# Reading a two-helix binder against a MarR-family regulator

The surface at stake lies mostly on helices of the target, a MarR-family transcriptional regulator from Halomonadaceae. One stretch, A26 to R37, offers the aromatic ring of Y27 and a row of arginines, R31, R34 and R37, with D33 among them. A second, Q80 to K92, offers M85 and L88 beside polar and charged neighbours. T50 and Q52 lie on a further helix and its adjoining loop, while F5, F17 and R24 come from loops. Greasy patches and positive charge therefore sit side by side.

All structures and binding outcomes here are computed, not measured.

Target sequence: MPRQFVTPPEEPEGHTFSDDESPRVAYLVGRLDRALRKHIGDAVRPLGLTMQQYTALSVLAKRSPLSNAQLADKSLVSPQAANEMVKLMEQKGLVERCPDPNHGRIIQIRMTDEGQRVLGECDKEVMALEHCMMESMTSQQRVTFQRHIKEALKALGAGLVETD

The binder is a 74-residue protein whose two helices both touch the target. Each design below is compared with the baseline, meaning the best design so far.

Starting binder, the first baseline: SELERLQRVWDRVEERYNRNYEEMWDRLDPIAERLLAQGMSEGEVDYVMNPVYLEILPEFRRKSAKDEEEILAE

Folding the sequences together gives this model.
Amino acid sequence: MPRQFVTPPEEPEGHTFSDDESPRVAYLVGRLDRALRKHIGDAVRPLGLTMQQYTALSVLAKRSPLSNAQLADKSLVSPQAANEMVKLMEQKGLVERCPDPNHGRIIQIRMTDEGQRVLGECDKEVMALEHCMMESMTSQQRVTFQRHIKEALKALGAGLVETD
Amino acid sequence: SELERLQRVWDRVEERYNRNYEEMWDRLDPIAERLLAQGMSEGEVDYVMNPVYLEILPEFRRKSAKDEEEILAE
């Protein structure tokens, strides 16, 4: 027997459910995102980073050097926001701009040694938070959890390119 | 200094984003809390709140994108 859930006011189409009740996860992901953003932000702010700067440095640690457009795309911010964020991080000595030796007019962004050091301090705090979040999971369950998140991101076109 | 100016601009962008984000949750949380208080299980609340969240999320995203653009243009 399919269950029928409706919102007020009821819309006949789009609110009819099949007899196969799949788990609903979007709201849960939103709640998890809210909690993570708060705790990570609280953890990295004393170390001199915003959440977005922490994210950008994390991307550069895995994929460096990058153009501004590539960094914006992988950090999920606008190109304009990425440009301003890079200016600020460069002024703080966390990143630097350099010409791409293979494409003379393309400017690449790479992390400095200071950027790597600050990121490392932030990562220690974030890893402690993630350990707390997953404390009830076995090692196998943690690997599976991460894999499923990555698969979902890829399915939505939001995954990072991990090869090439 | 230029660093201090850039820092203030970025702080404003982040603060506005966080305010808009919390305003979205200020709309969502009371609904979920009322459903729990009425005796719904967490699973039932998740099911009901899913379409509500998906309806509200785009509003937050559009407002935040617009606010960011305005702050960065200043």

## 1. L6W

L6, on binder helix 1, packs against the target's K87 and L88. The mutation swaps this leucine for a much larger aromatic residue. Claim: the L6W variant and the baseline are predicted to bind the target about equally. True or false?

Result: False; the variant is predicted to bind worse, so the baseline stays. W6 loses the packing on K87 and L88 and only grazes the target's E84. New hydrogen bonds elsewhere, from Y17 to R37 and from the backbone of L72 to Q80, don't make up for it. Tryptophan is probably too bulky for the spot leucine fills.

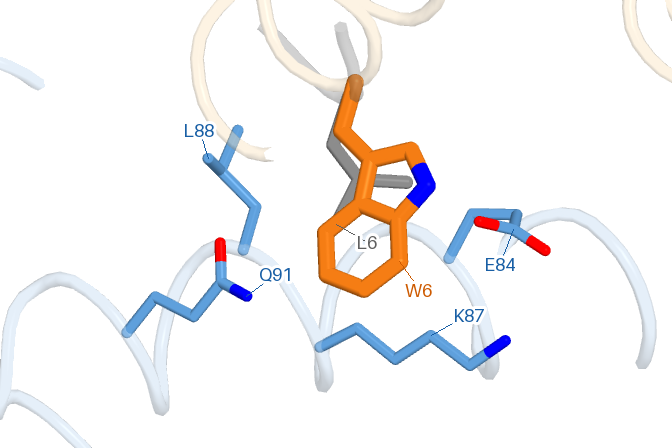
Close-up of L6W with target residues E84, K87, L88 and Q91; the old side chain is gray, the new one orange and the target's residues blue. The close-ups each come from a single predicted structure, whose polar contacts are dashed; some don't hold up in repeat predictions, and the text doesn't count them.

## 2. M49R + E68A

Both mutations fall on binder helix 2. M49 packs on the target's Y27, and E68 hydrogen-bonds to the target's S78. Should I expect M49R + E68A to leave predicted binding to the target intact, or change it?

Result: Change it, and much for the worse, by prediction; the baseline stays. The model settles on no dependable placement for this design, so its new contacts can't be read. Arginine brings charge where a greasy side chain met an aromatic ring, and alanine cannot replace E68's hydrogen bond. Either loss could matter, and the pair doesn't separate them.

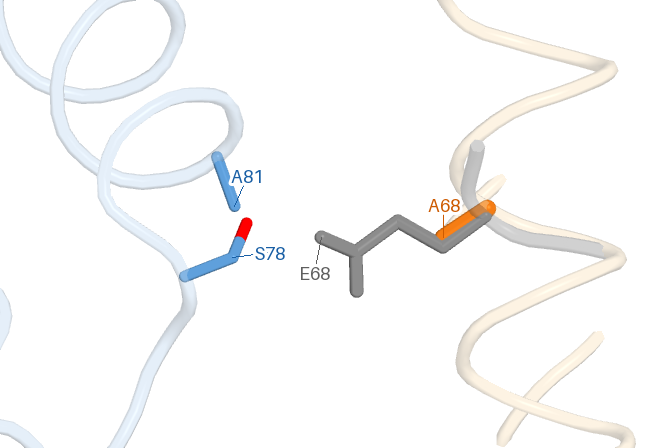
Close-up of E68A, the variant laid onto the earlier design's pose, with target residues S78 and A81.

## 3. Y53L

Y53, on binder helix 2, lies against the target's A26, Y27 and G30. The mutation keeps a greasy side chain but removes the ring. How would you characterise the predicted impact of Y53L on the bound state?

Result: The bound state is predicted to be destabilised, and the baseline stays. No reliable pose emerges, so the fate of the contacts is unknown. The likely reason is the missing aromatic ring, whose flat face leucine cannot supply.

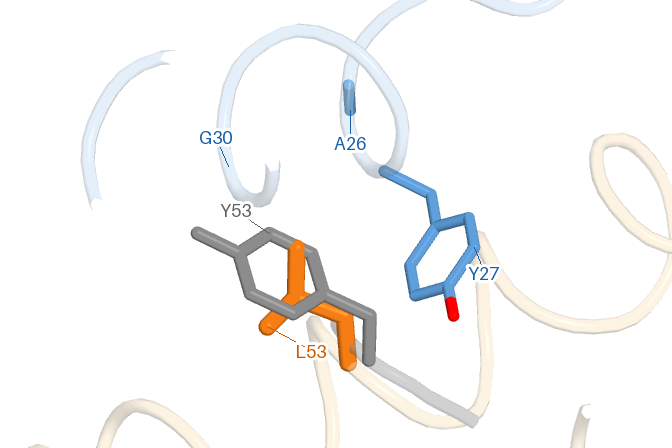
Close-up of Y53L with target residues A26, Y27 and G30.

## 4. N50S

N50, on binder helix 2, packs on the target's R24 and A26, and its side chain hydrogen-bonds to the backbone of A26 and Y27. Serine is smaller but still polar. Classify the N50S variant as affinity-enhancing, affinity-reducing, or neutral toward the target, as predicted.

Result: Affinity-enhancing, by prediction; N50S is carried into the new baseline. S50 keeps both backbone hydrogen bonds and the packing on R24, giving up only the packing on A26. A smaller polar group may simply fit this close contact better.

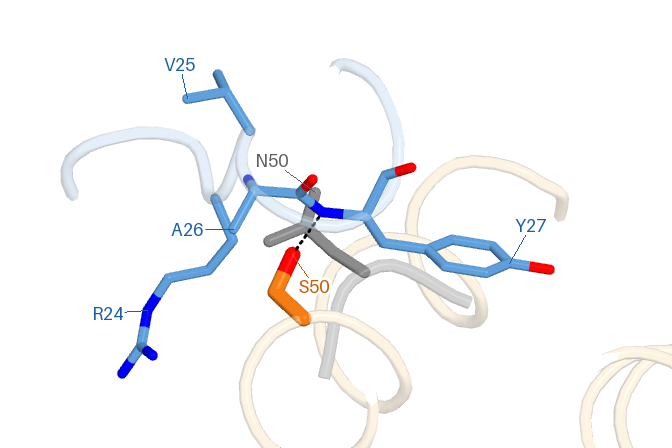
Close-up of N50S with target residues R24, V25, A26 and Y27.

## 5. E14D

E14, on binder helix 1, packs on the target's T50. Aspartate carries the same charge on a shorter side chain. I'd be much obliged if you could tell me whether E14D improves the predicted affinity of this binder for the target.

Result: Yes, predicted affinity improves, and E14D joins N50S in the baseline. D14 still packs on T50, while the binder's L6 gains packing on the target's Q91. With the charge unchanged, the shorter side chain is the likely difference, though the contacts show little of why.

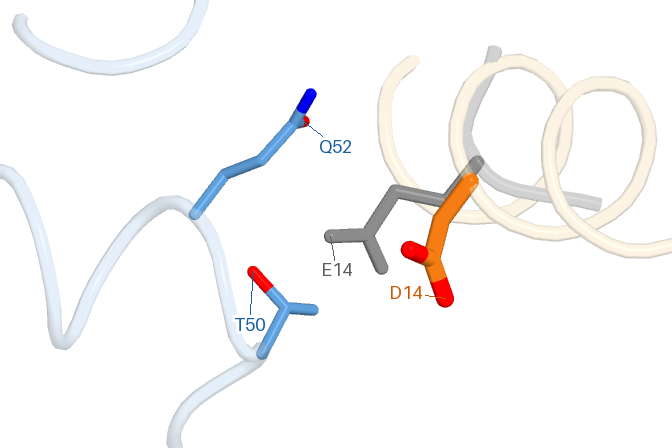
Close-up of E14D with target residues T50 and Q52.

## 6. L3I + D46T

L3, at the start of binder helix 1, makes only marginal contact with the target's L88, Q91 and K92. D46, on binder helix 2, packs on the target's L28 and forms a salt bridge with its R31. Claim: the L3I + D46T variant and the baseline are predicted to bind the target about equally. True or false?

Result: True, about equally, by prediction; the baseline stays. I3 packs on Q91 and K92. T46 keeps L28 but, being uncharged, loses the salt bridge. Elsewhere, Y47's backbone hydrogen-bonds to R24, and P51 packs on R24. These gains may offset the lost charge pair.

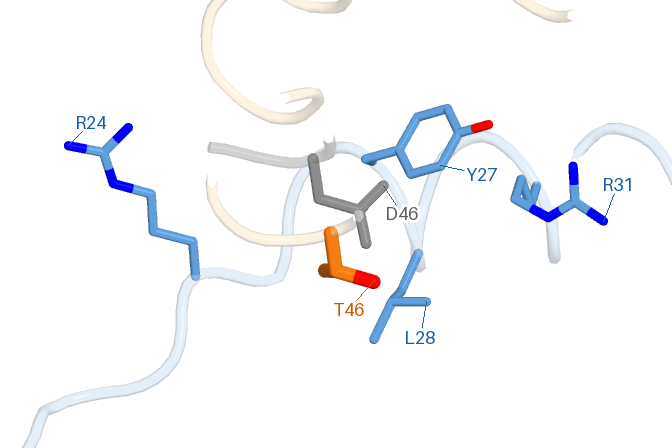
Close-up of D46T with target residues R24, Y27, L28 and R31.

## 7. Q7W + P51Q

Q7, on binder helix 1, packs on the target's L88. P51, on binder helix 2, just brushes the target's R24. Should I expect Q7W + P51Q to leave predicted binding to the target intact, or change it?

Result: Change it, and much for the worse, by prediction; the baseline stays. W7 packs on both L88 and K92, and Q51 touches R24 as lightly as proline did. But L6 loses its packing on L88 and Q91, and L72 loses E84. The large ring may displace its neighbour L6, though the pair leaves the blame unsettled.

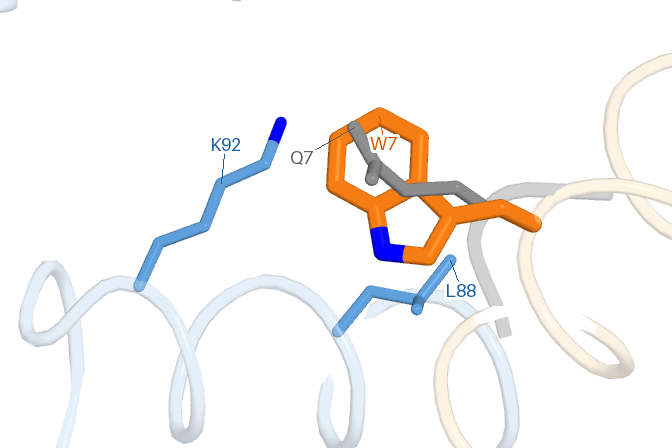
Close-up of Q7W with target residues L88 and K92.

## 8. W25Y

W25, on binder helix 1, packs on the target's Y27, G30, R31 and R34. Tyrosine is a smaller aromatic with a hydroxyl. How would you characterise the predicted impact of W25Y on the bound state?

Result: The bound state is predicted to be destabilised, and the baseline stays. Y25 hydrogen-bonds to the backbone of G30 and R31 but packs only on R34. N18 also gains a hydrogen bond to R37. The new polar contacts apparently don't repay the surface that the larger ring covered.

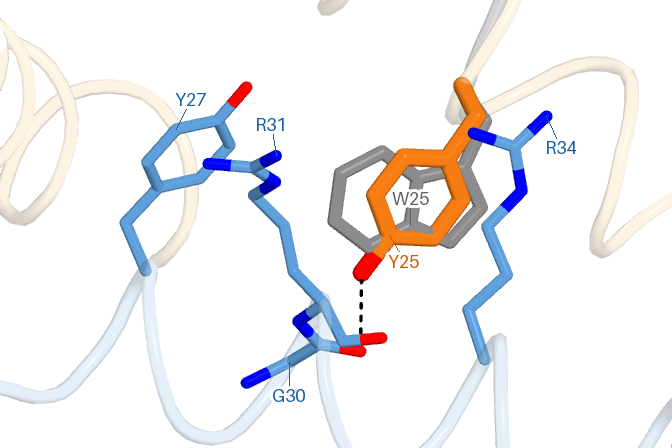
Close-up of W25Y with target residues Y27, G30, R31 and R34.

## 9. Y17E + L72F

Y17, on binder helix 1, packs on the target's R37 and hydrogen-bonds to it. L72, near the end of binder helix 2, packs on the target's Q80, A81 and E84. Classify the Y17E + L72F variant as affinity-enhancing, affinity-reducing, or neutral toward the target, as predicted.

Result: Strongly affinity-reducing, by prediction; the baseline stays. There is no trustworthy pose from which to read contacts. Glutamate has the opposite charge to R37, so charge alone doesn't explain the drop; losing the ring at 17 or enlarging the side chain at 72 might.

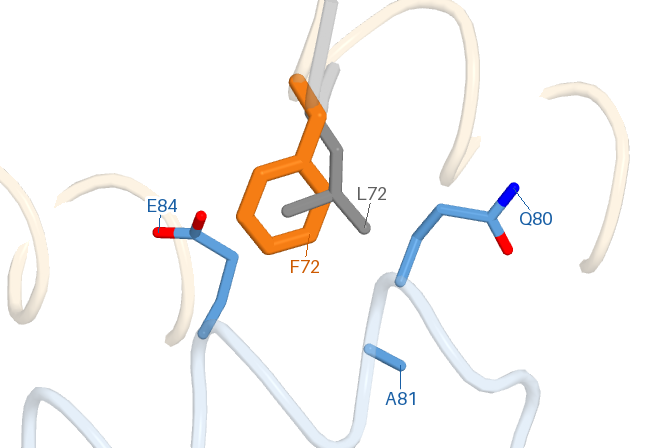
Close-up of L72F, the variant laid onto the earlier design's pose, with target residues Q80, A81 and E84.

## 10. Y53F

Y53 returns, still packed on the target's A26, Y27 and G30. This time the mutation keeps the ring and removes only the hydroxyl. I'd be much obliged if you could tell me whether Y53F improves the predicted affinity of this binder for the target.

Result: No, predicted affinity is steady, and the baseline stays. F53 packs on the same three residues. The hydroxyl seems dispensable here, which fits the idea that the ring does the work.

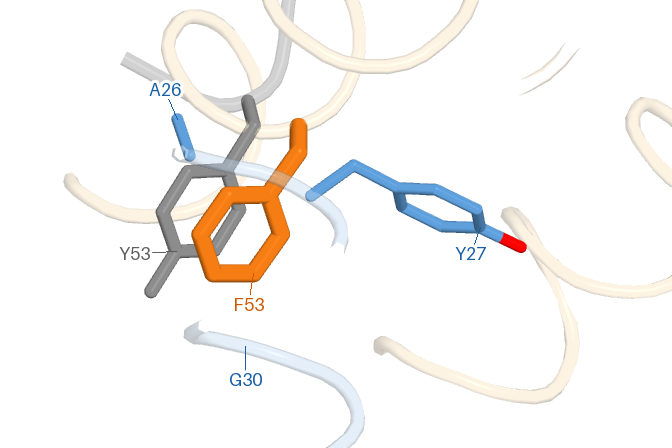
Close-up of Y53F with target residues A26, Y27 and G30.

## 11. Q7M + M49L

Q7 packs on the target's L88 from binder helix 1, and M49 packs on the target's Y27 from binder helix 2. Claim: the Q7M + M49L variant and the baseline are predicted to bind the target about equally. True or false?

Result: False; the variant is predicted to bind worse, and the baseline stays. Both new side chains keep their predecessors' contacts, and the binder's L28 gains packing on Y27. The visible cost is at L6, which loses L88 and Q91. Why that happens isn't clear, nor which mutation is responsible.

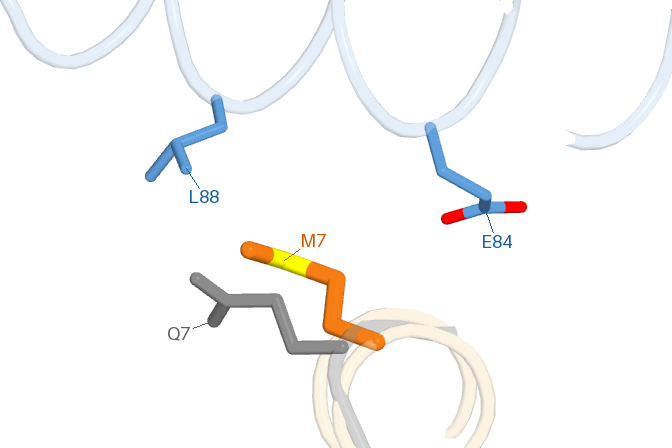
Close-up of Q7M, the old binder laid onto the new pose, with target residues E84 and L88.

## 12. E22K + Y53L

E22, on binder helix 1, forms a salt bridge with the target's R34. Y53 packs on A26, Y27 and G30. Should I expect E22K + Y53L to leave predicted binding to the target intact, or change it?

Result: Change it, and much for the worse, by prediction; the baseline stays. Again no pose can be relied on. Y53L alone was predicted worse on an earlier baseline, so it probably contributes. E22K likely adds harm by setting a positive charge near R34, but it was never tried alone.

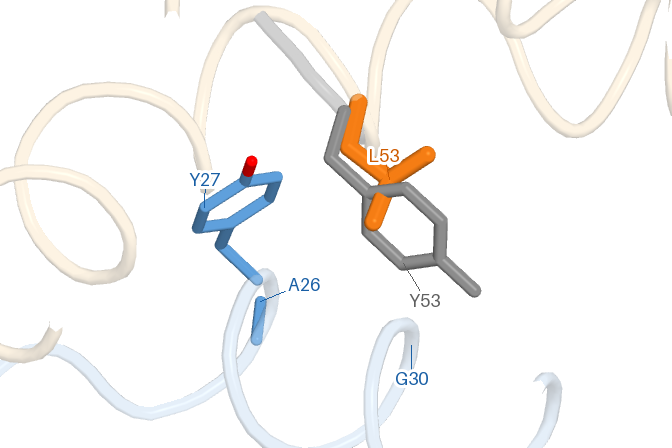
Close-up of Y53L, the variant laid onto the earlier design's pose, with target residues A26, Y27 and G30.

## 13. F60M

F60, on binder helix 2, has no lasting contact with the target. How would you characterise the predicted impact of F60M on the bound state?

Result: The bound state is predicted to be unaltered, and the baseline stays. M60 makes no lasting contact either, though Y47 gains packing on the target's F17. A position away from the interface has little direct say in binding.

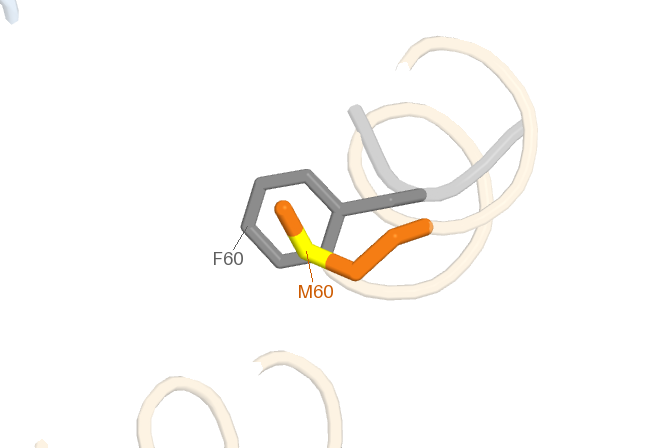
Close-up of F60M, with no target residue close enough to be drawn.

## 14. Y21F + L72M

Y21, on binder helix 1, hydrogen-bonds to the target's D33 and to the backbone of R34, and packs on R34 and R37. L72 packs on Q80, A81 and E84. Classify the Y21F + L72M variant as affinity-enhancing, affinity-reducing, or neutral toward the target, as predicted.

Result: Affinity-reducing, by prediction; the baseline stays. F21 keeps its packing but, without a hydroxyl, loses both hydrogen bonds. M72 keeps A81 and E84 but not Q80, and L6 loses Q91. New contacts to R24 from Y47's backbone and P51 don't compensate. The lost hydrogen bonds are a likely cause, but L72M may share it.

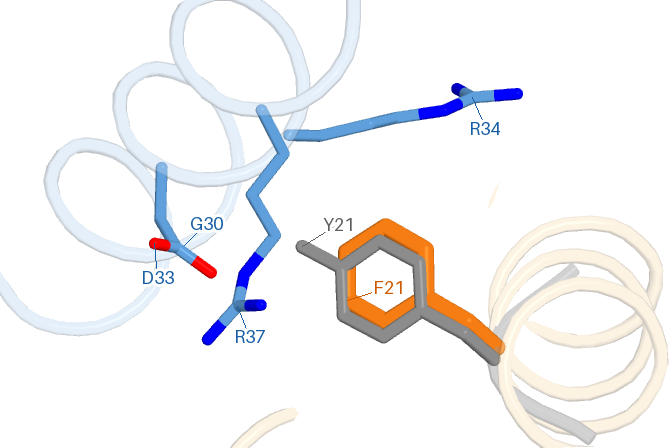
Close-up of Y21F with target residues G30, D33, R34 and R37.

## 15. D14N

D14, part of the baseline since E14D, packs on the target's T50. Asparagine is nearly the same size but uncharged. I'd be much obliged if you could tell me whether D14N improves the predicted affinity of this binder for the target.

Result: No, predicted affinity is steady, and the baseline stays. N14 packs on T50 just as D14 does. The negative charge appears not to matter here.

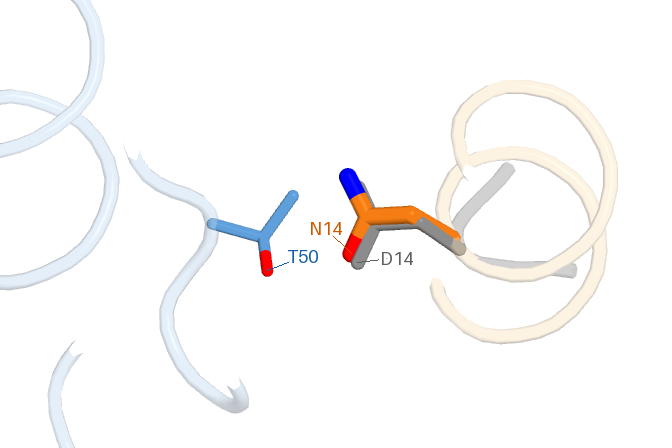
Close-up of D14N with target residue T50.

## 16. Q7R + E42N

Q7 packs on the target's L88. E42, at the start of binder helix 2, forms a salt bridge with the target's R31. Claim: the Q7R + E42N variant and the baseline are predicted to bind the target about equally. True or false?

Result: False; the variant is predicted to bind worse, and the baseline stays. R7 has only a faint touch on L88, and N42 has no lasting contact. Uncharged asparagine cannot form the salt bridge, a plausible cause, though the weaker contact at 7 may also count.

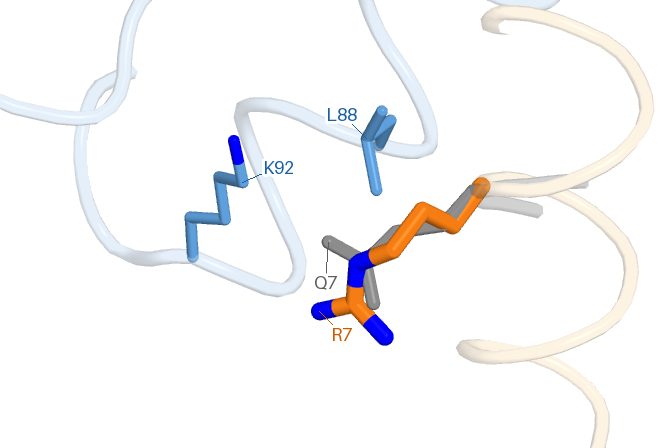
Close-up of Q7R with target residues L88 and K92.

## 17. R27E + M40K

Neither R27, on binder helix 1, nor M40, in the loop between the helices, has a lasting contact with the target. Should I expect R27E + M40K to leave predicted binding to the target intact, or change it?

Result: Change it, for the better, by prediction; both mutations enter the baseline. E27 packs on the target's R3 and forms a salt bridge with it, while K40 still touches nothing. I31 gains packing on F5 and P9, and L3 on Q91; S50 loses its hydrogen bond to the backbone of A26. The new opposite-charge pair is the likeliest reason, but M40K's share is untested.

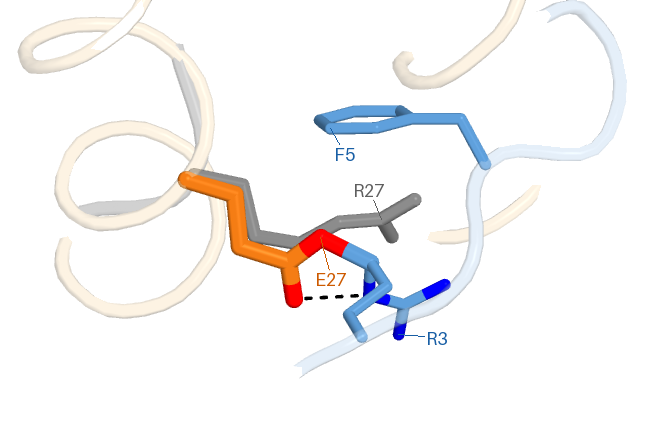
Close-up of R27E, the old binder laid onto the new pose, with target residues R3 and F5.

## 18. A65F

A65, on binder helix 2, makes no lasting contact with the target. The mutation adds a large ring. How would you characterise the predicted impact of A65F on the bound state?

Result: The bound state is predicted to be unaltered, and the baseline stays. F65 packs on the target's S78, and S50 regains its hydrogen bond to the backbone of A26, but L3 loses Q91. A greasy ring probably gains little from a small polar serine.

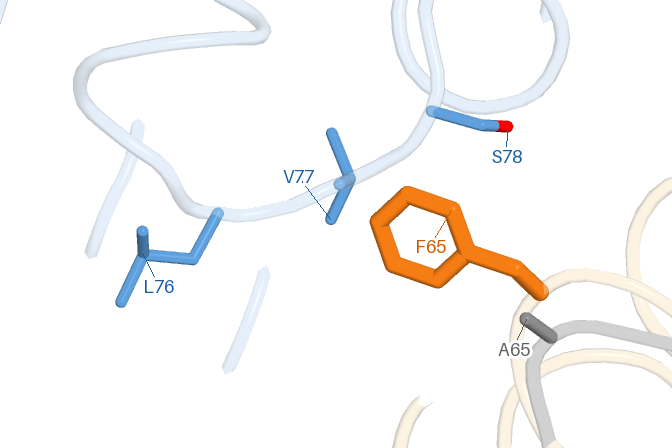
Close-up of A65F with target residues L76, V77 and S78.

## 19. Y17F + Y53F

Y17 packs on the target's R37 and hydrogen-bonds to it; Y53 packs on A26, Y27 and G30. Both mutations remove a hydroxyl and keep the ring. Classify the Y17F + Y53F variant as affinity-enhancing, affinity-reducing, or neutral toward the target, as predicted.

Result: Neutral, by prediction; the baseline stays. F17 keeps its packing but loses the hydrogen bond, and F53 keeps all its contacts. W10 trades Q52 for E84, and I31 loses P9. The rings appear to matter more than the hydroxyls at these two positions.

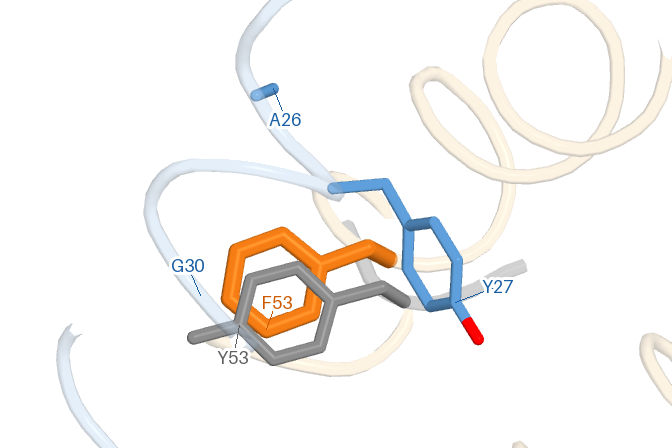
Close-up of Y53F with target residues A26, Y27 and G30.

## The best design

The best design carries N50S, E14D, R27E and M40K, and is predicted to bind far better than the starting binder.

Final binder: SELERLQRVWDRVDERYNRNYEEMWDELDPIAERLLAQGKSEGEVDYVMSPVYLEILPEFRRKSAKDEEEILAE

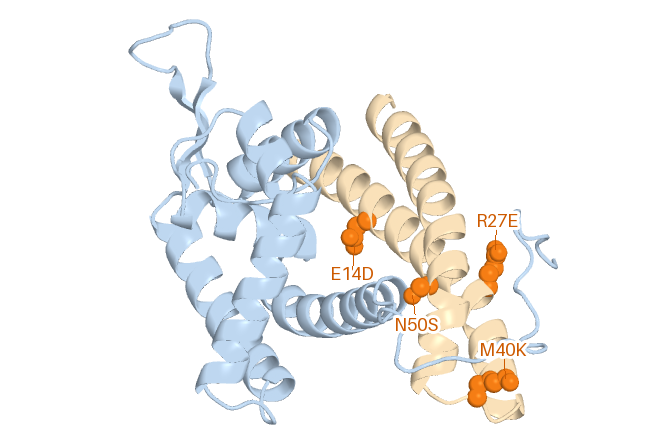
The whole final complex, target pale blue and binder pale orange, with the side chains that differ from the start as orange spheres.

## What this target wants from a binder

Against Y27 and its neighbours, the predictions favor aromatic rings. Position 53 accepts tyrosine or phenylalanine but not leucine, and position 25 does better with tryptophan than tyrosine. Position 50 favors a small polar residue that reaches the target's backbone.

Along the arginines, they favor negative charge and well-placed hydroxyls. E27 with R3, E22 with R34 and E42 with R31 are the pairs to keep, though each was tested only alongside another mutation. The D46 salt bridge looks replaceable. Y21 probably needs its hydroxyl; Y17 seems to need only its ring.

Around L88, they favor leucine at position 6. Glutamine at 7 and leucine at 72 are the safer choices, since every design that changed either was predicted worse, always with a second mutation present. Position 14, facing T50, suits a short polar side chain, charged or not.

What to avoid is bulk at position 6, probably positive charge facing the arginines, and the loss of a ring that covers Y27. Changes at positions 60 and 65, outside the main contacts, are predicted to bring little.